Mutating a nanobody against a two-component system response regulator

The target is a two-component system response regulator from Actinomycetes, possibly a single domain of it: MLSPAVATRLMGQVRAPAREELSQREIEVLTLVARGGTNEDAAAKLFISEATVKTHLLHAYAKRGVNDRAAAVALALRRGLIELD

The starting nanobody, numbered sequentially along its chain: QVQLVESGGGLVQPGGSLRLSCAASGSGGRILGSGWYRQAPGKQRELVAHIFSYGNTRYADSVKGRFTISRDNAKNTVYLQMNSLKPEDTAVYYCNEERFRSLRSNPNGLYYLDSWGQGTQVTVSS

Predicted complex (target, then binder):
């Protein structure tokens, strides 16, 4: 059972720094994949490589303290960084 | 809001040509690409041609060499030149445009806008 002090420290260690914002490219990639697009589809629409799409996703995951695409999309929607119809 | 209005459809004999136009109204944001889809009775809508904002194009195998997509950015209009028309090309043709726009509530946020026209009928028959 975690004490309040331990819980506060763990929360601090998990949070991304307050000043790390998603880049414009990261938001663009997240927006396209949130619509169900593949990395290939996003790459074609943005005129970048699939490897670059993957790199943007990994950087977005790190900045948001998440581990996968679904979590990154859900967080971006909740924070008002992207909208779907 | 972006509204797309197709024109140029009609009745044509096999071997004939038609040029479809799709005029977009509305501004702002960043266009990702535009395309033409078609749907024949009893069939699913299928991609015919797509043009990306950077100029590259993509065509369905069934229309390669016969159809050409192009865009006039000054007029916000996408064209589909259809040559050597066949009865199998008979369908309702829909234009589509994809763009990003900034969110009003968060200028760093994005909205993906997938716009469709109402369709224009193309009938190829003797």

Every structure and binding effect described here is a computer prediction, not a measurement.

1. Is Y54L a gain, a loss or neutral for binding? A large predicted loss against the parent, the best design so far. The binder's Y54, in CDR2, rests against target F47 and hydrogen-bonds to the backbone of target A44. Leucine has neither the ring nor the hydroxyl, which may explain why no reliable complex emerges.

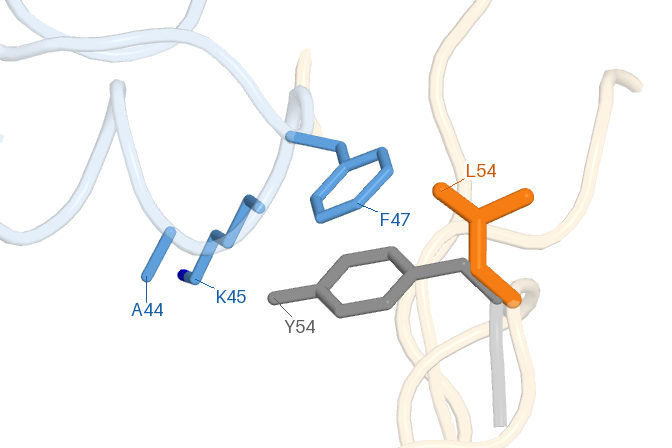
Y54L on the parent's pose near target A44, K45 and F47, with the old side chain gray, the new one orange and target residues blue. Dashes in these pictures mark polar contacts in a single prediction; some don't hold up in repeat predictions, and the text doesn't count them.

2. How does R30G+Y54I+F100W compare with the parent? It is expected to bind far less well, and its placement is uncertain. Glycine removes CDR1's salt bridge to target E28, isoleucine gives up the tyrosine hydroxyl, and tryptophan adds bulk where CDR3's F100 meets target E28, T31 and L32. Any of these could be responsible.

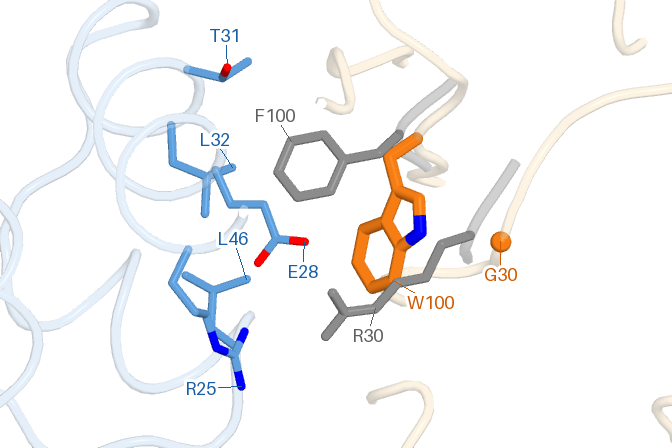
F100W and R30G on the parent's pose near target R25, E28, T31 and L32.

3. Would L32F be worth keeping? No, predicted binding declines steeply. The binder's L32, in CDR1, only grazes the target's own L32, K45 and L46, so its contacts hardly explain why the variant finds no convincing fit. Perhaps this position helps shape the binder's loops.

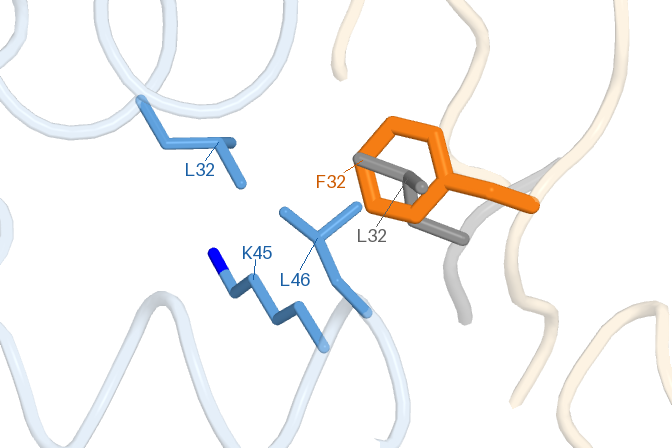
Binder L32F near target L32, K45 and L46.

4. After Y112R, does predicted binding go down? Yes, sharply. The binder's Y112, in CDR3, lies against target L32 and R35. Arginine would bring a positive charge to a greasy leucine and another arginine, a plausible reason why the model cannot settle on a complex.

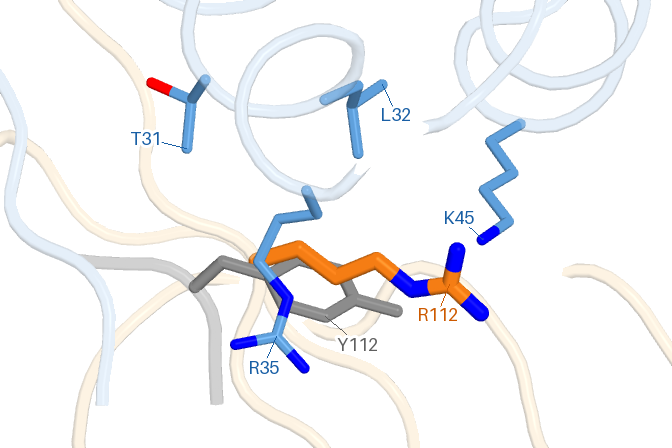
Y112R on the parent's pose near target T31, L32, R35 and K45.

5. Does Y111R count as a gain, a loss or neutral? A predicted gain. The CDR3 tyrosine packs against target E83 and hydrogen-bonds to D85. Arginine keeps the packing and turns that bond into a salt bridge, so positive charge seems to suit this acidic stretch. Although binder N106 loses its hydrogen bond to the backbone of target G80, this variant becomes the parent.

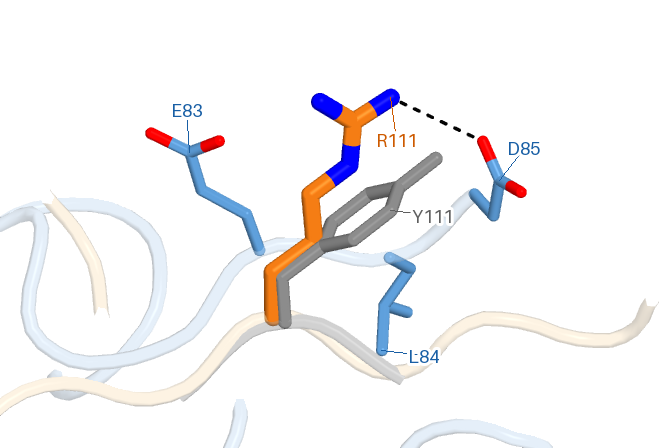
Y111R near target E83, L84 and D85.

6. How does L32D measure up to the new parent? It is predicted to fall far short, with no dependable binding geometry. Aspartate might seem a partner for target K45, but it also puts a charge next to target L32 and L46. Since phenylalanine fares badly too, the size and shape of the binder's leucine may matter alongside its greasiness.

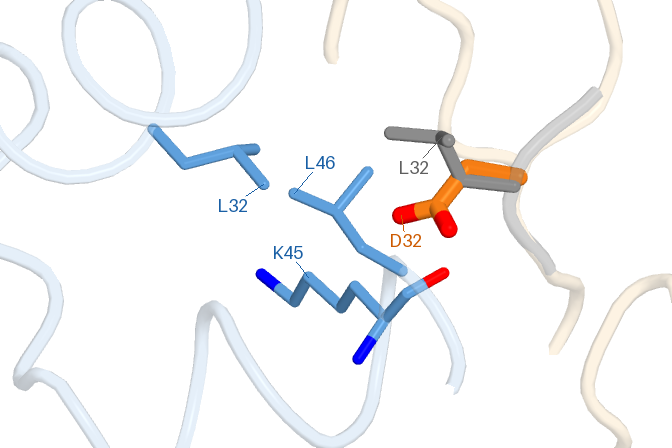
Binder L32D on the parent's pose near target L32, K45 and L46.

7. If L32V+Y112F+L113N were adopted, would it help? No, modelled binding drops heavily and the arrangement becomes unclear. Valine shortens the binder's L32, phenylalanine removes the hydroxyl of Y112, and asparagine replaces a CDR3 leucine that leans on target D85. Each looks modest, and their effects cannot be separated.

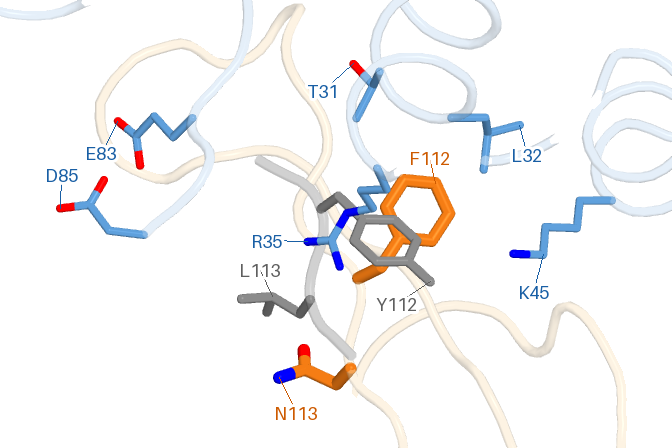
Y112F and L113N near target L32, R35, E83 and D85.

8. Does Y112V lower predicted binding? No, it stays about level. Valine still touches target R35 but loses the packing on target L32 and the backbone hydrogen bonds to E83 and D85. Binder Y54 also loses its bond to A44. New contacts may compensate: binder R58 and E98 form salt bridges with target D41 and R35, respectively, and F100 reaches target L46. The parent keeps its tyrosine.

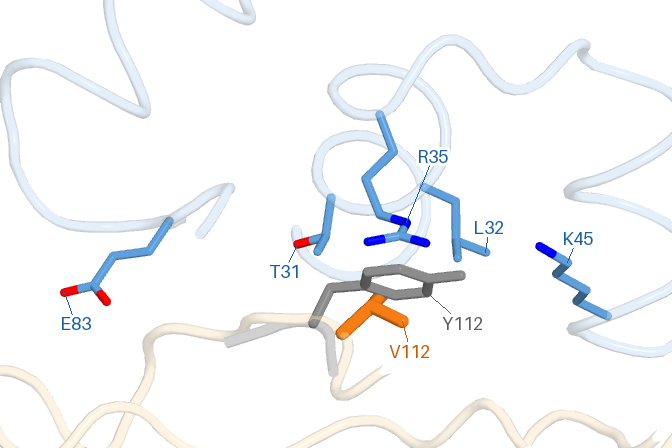
Y112V near target T31, L32, R35 and E83.

9. Where does R30W+N108D+L110W belong: gain, loss or neutral? It is a large predicted loss, without a trustworthy pose. The binder gives up R30's salt bridge to target E28 and gains a negative charge near target E21. Tryptophan may also crowd the place where CDR3's L110 fits against target I27 and E28, but no mutation is tested alone.

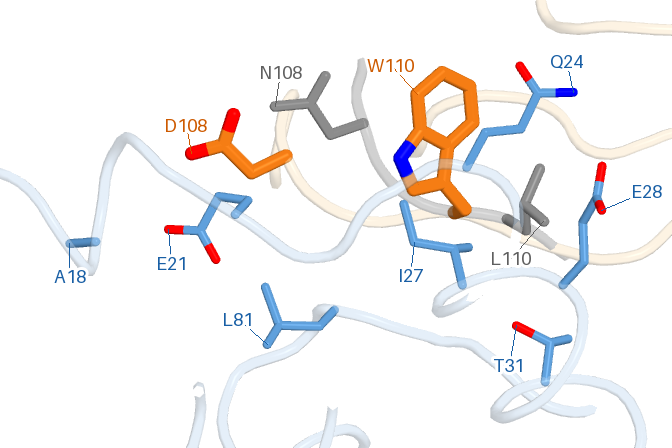
L110W and N108D near target E21, Q24, I27, E28 and L81.

10. How does L103I+L110G+R111F fare against the parent? Far worse by prediction, and the model cannot place it reliably. Isoleucine reshapes a CDR3 contact with target E83, glycine removes the side chain covering I27 and E28, and phenylalanine cannot form the salt bridge to D85. The damage may well be shared.

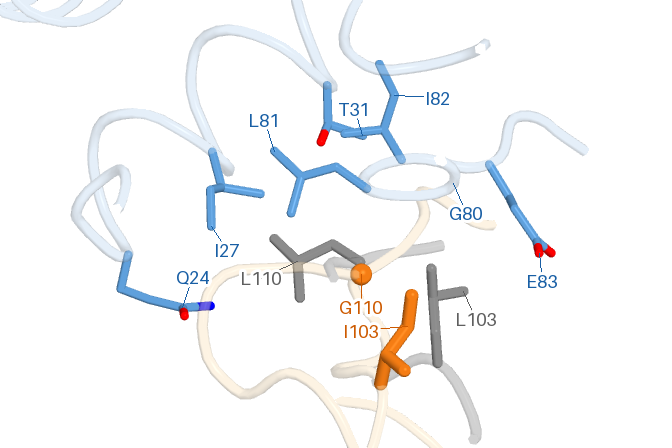
L110G and L103I on the parent's pose near target I27, L81, I82 and E83.

11. Is Y112G worth adopting? No, computed binding falls a long way, leaving no clear pose. Valine, tolerated in this same parent, still reaches target R35, whereas glycine has no side chain to offer. Its flexibility may also loosen the backbone that pairs with target E83 and D85.

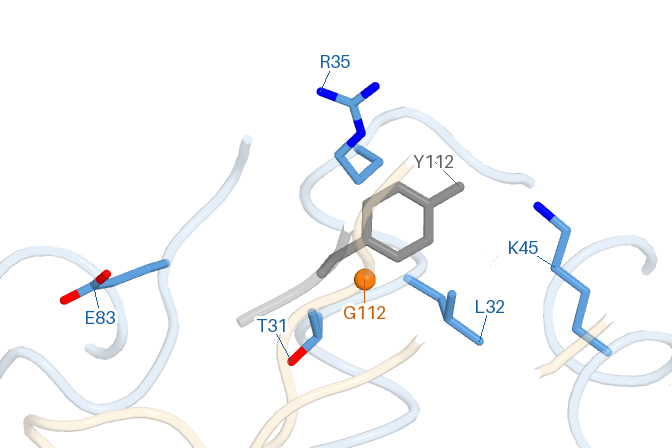
Y112G on the parent's pose near target T31, L32, R35 and E83.

12. With L32I+N106Y+Y112M, does predicted binding decrease? Yes, though less drastically. The binder's I32 now packs against target K45, and Y106 against target L81. Methionine keeps the contact with R35 but loses target L32 and the backbone bonds to E83 and D85. Valine sheds those same contacts without a net cost, so they do not fully explain the decline.

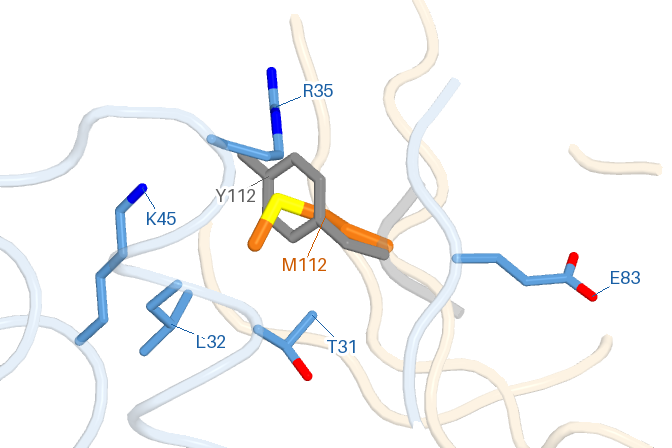
Y112M near target T31, L32, R35 and E83.

13. Which label fits E98D+F100H+Y112K: gain, loss or neutral? Loss, predicted to be large, with no credible complex. Aspartate shortens the CDR3 side chain that forms a salt bridge with target K45. Histidine and lysine bring polarity to the patch around target L32, and lysine adds a like charge beside R35. All are possible causes.

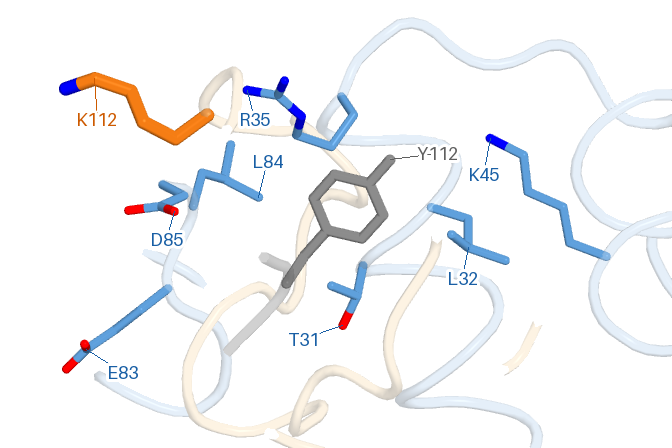
Y112K on the parent's pose near target T31, L32, R35 and K45.

14. How does L103P+S105R+D114E stand beside the parent? It is predicted to bind better. Proline largely withdraws from target E83, but binder R104 and the new R105 both make backbone hydrogen bonds to that residue, and R105 packs against target G80. E114 preserves the salt bridge to target R35, which binder E98 now joins, while F100 reaches target L46. Proline may help set the shape of CDR3, though the credit belongs to the trio, which is carried into the new parent.

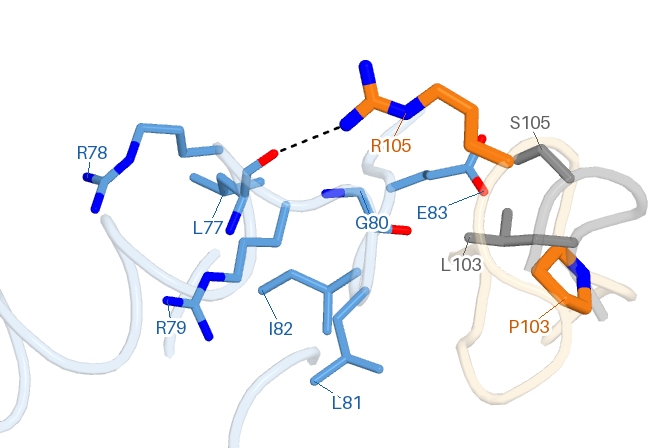
S105R and L103P near target R79, G80, L81 and E83.

15. Should P103S+R104H+L113P be kept? No, predicted binding declines greatly. Serine and histidine both add hydrogen bonds to target E83, and serine bonds to the backbone of G80. However, the binder loses R104's salt bridge to target D85 and E98's to R35, and P113 only brushes D85. The extra hydrogen bonds apparently cannot make up for the lost charge pairs and packing.

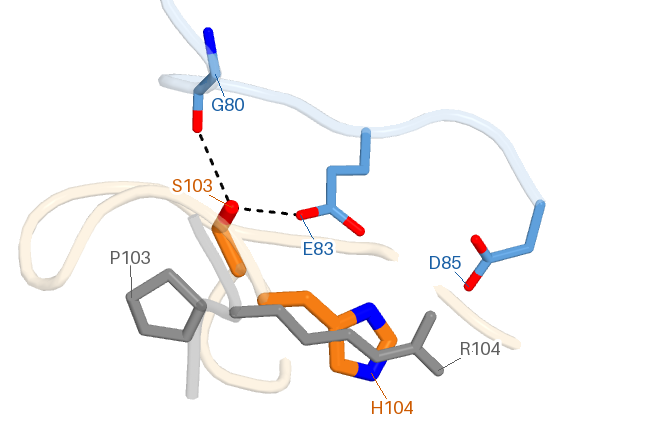
R104H and P103S near target G80, E83 and D85.

16. In this parent, does Y112V reduce predicted binding? Yes, severely, and no well-defined complex remains. The tyrosine now packs against target T31 as well as L32 and R35, and hydrogen-bonds to R35, so there may be more to lose than in step 8. The compensating contacts from binder E98 and F100 are also already in place. A mutation tolerated in one background can be costly in another.

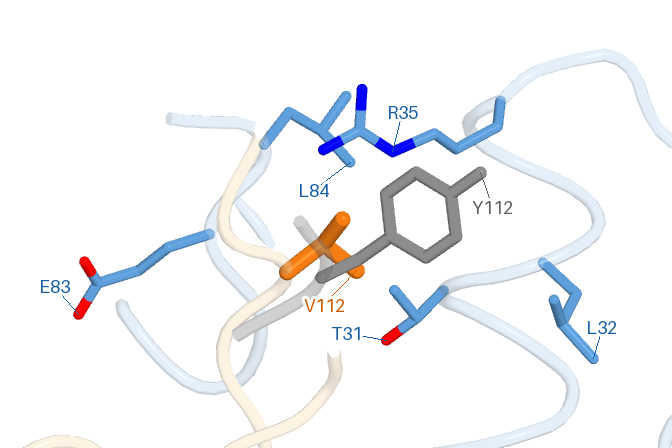
Y112V near target T31, L32, R35 and E83.

17. Is F100K a gain, a loss or neutral? A large predicted loss, with the pose left unresolved. The binder's F100 covers target E28, T31, L32 and L46. Lysine could in principle pair with E28, but this partly greasy surface appears to need a broad nonpolar side chain more than a charge.

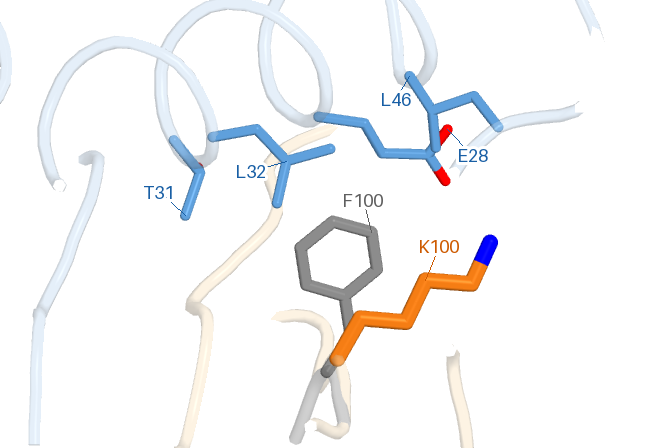
F100K on the parent's pose near target E28, T31, L32 and L46.

18. How does F52E+L110N+Y112L compare with the parent? It is expected to bind much more weakly, with no secure placement. Glutamate replaces the CDR2 ring lying on target A44 and K45, asparagine puts a polar group against target I27, and leucine cannot make tyrosine's side-chain hydrogen bond to R35. Three packing sites change together, so none can be singled out.

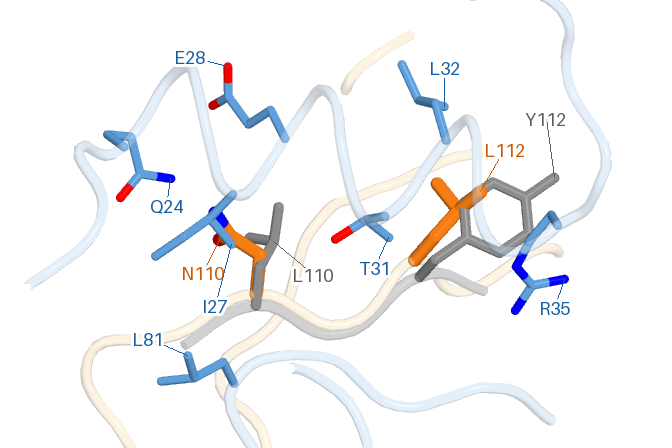
L110N and Y112L near target I27, E28, L32 and R35.

The best design is the one from step 14, carrying L103P+S105R+Y111R+D114E. It is predicted to bind far better than the starting nanobody, with a confidently modelled interface: QVQLVESGGGLVQPGGSLRLSCAASGSGGRILGSGWYRQAPGKQRELVAHIFSYGNTRYADSVKGRFTISRDNAKNTVYLQMNSLKPEDTAVYYCNEERFRSPRRNPNGLRYLESWGQGTQVTVSS

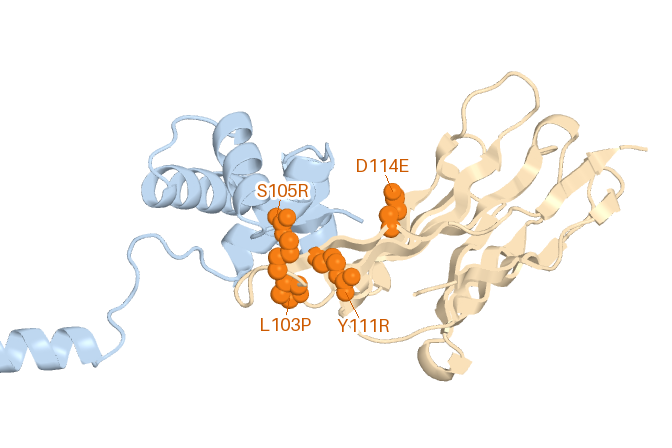
The final complex, with the target pale blue, the binder pale orange and the side chains that differ from the start as orange spheres.

What does this target want from a binder? The predictions favor nonpolar and aromatic side chains against its helices: F100 and Y112 around target T31 and L32, L110 against I27, and F52 and Y54 around A44 and F47. Of these, L110 and F52 change only in combinations, so the case for them is less direct.

Around that core, the predictions favor complementary charges. Binder R104 and R111 pair with target D85, R30 with E28, E98 with K45, and both E98 and E114 with R35. CDR3 also holds the target's L81 to D85 stretch through backbone hydrogen bonds from positions 104, 105, 110 and 112.

They disfavor positive charge at binder positions 100 and 112, leucine in place of Y54, and a ring or an acid at the binder's L32, light as its contacts are. Shrinking Y112 is also best avoided once the tyrosine is fully engaged.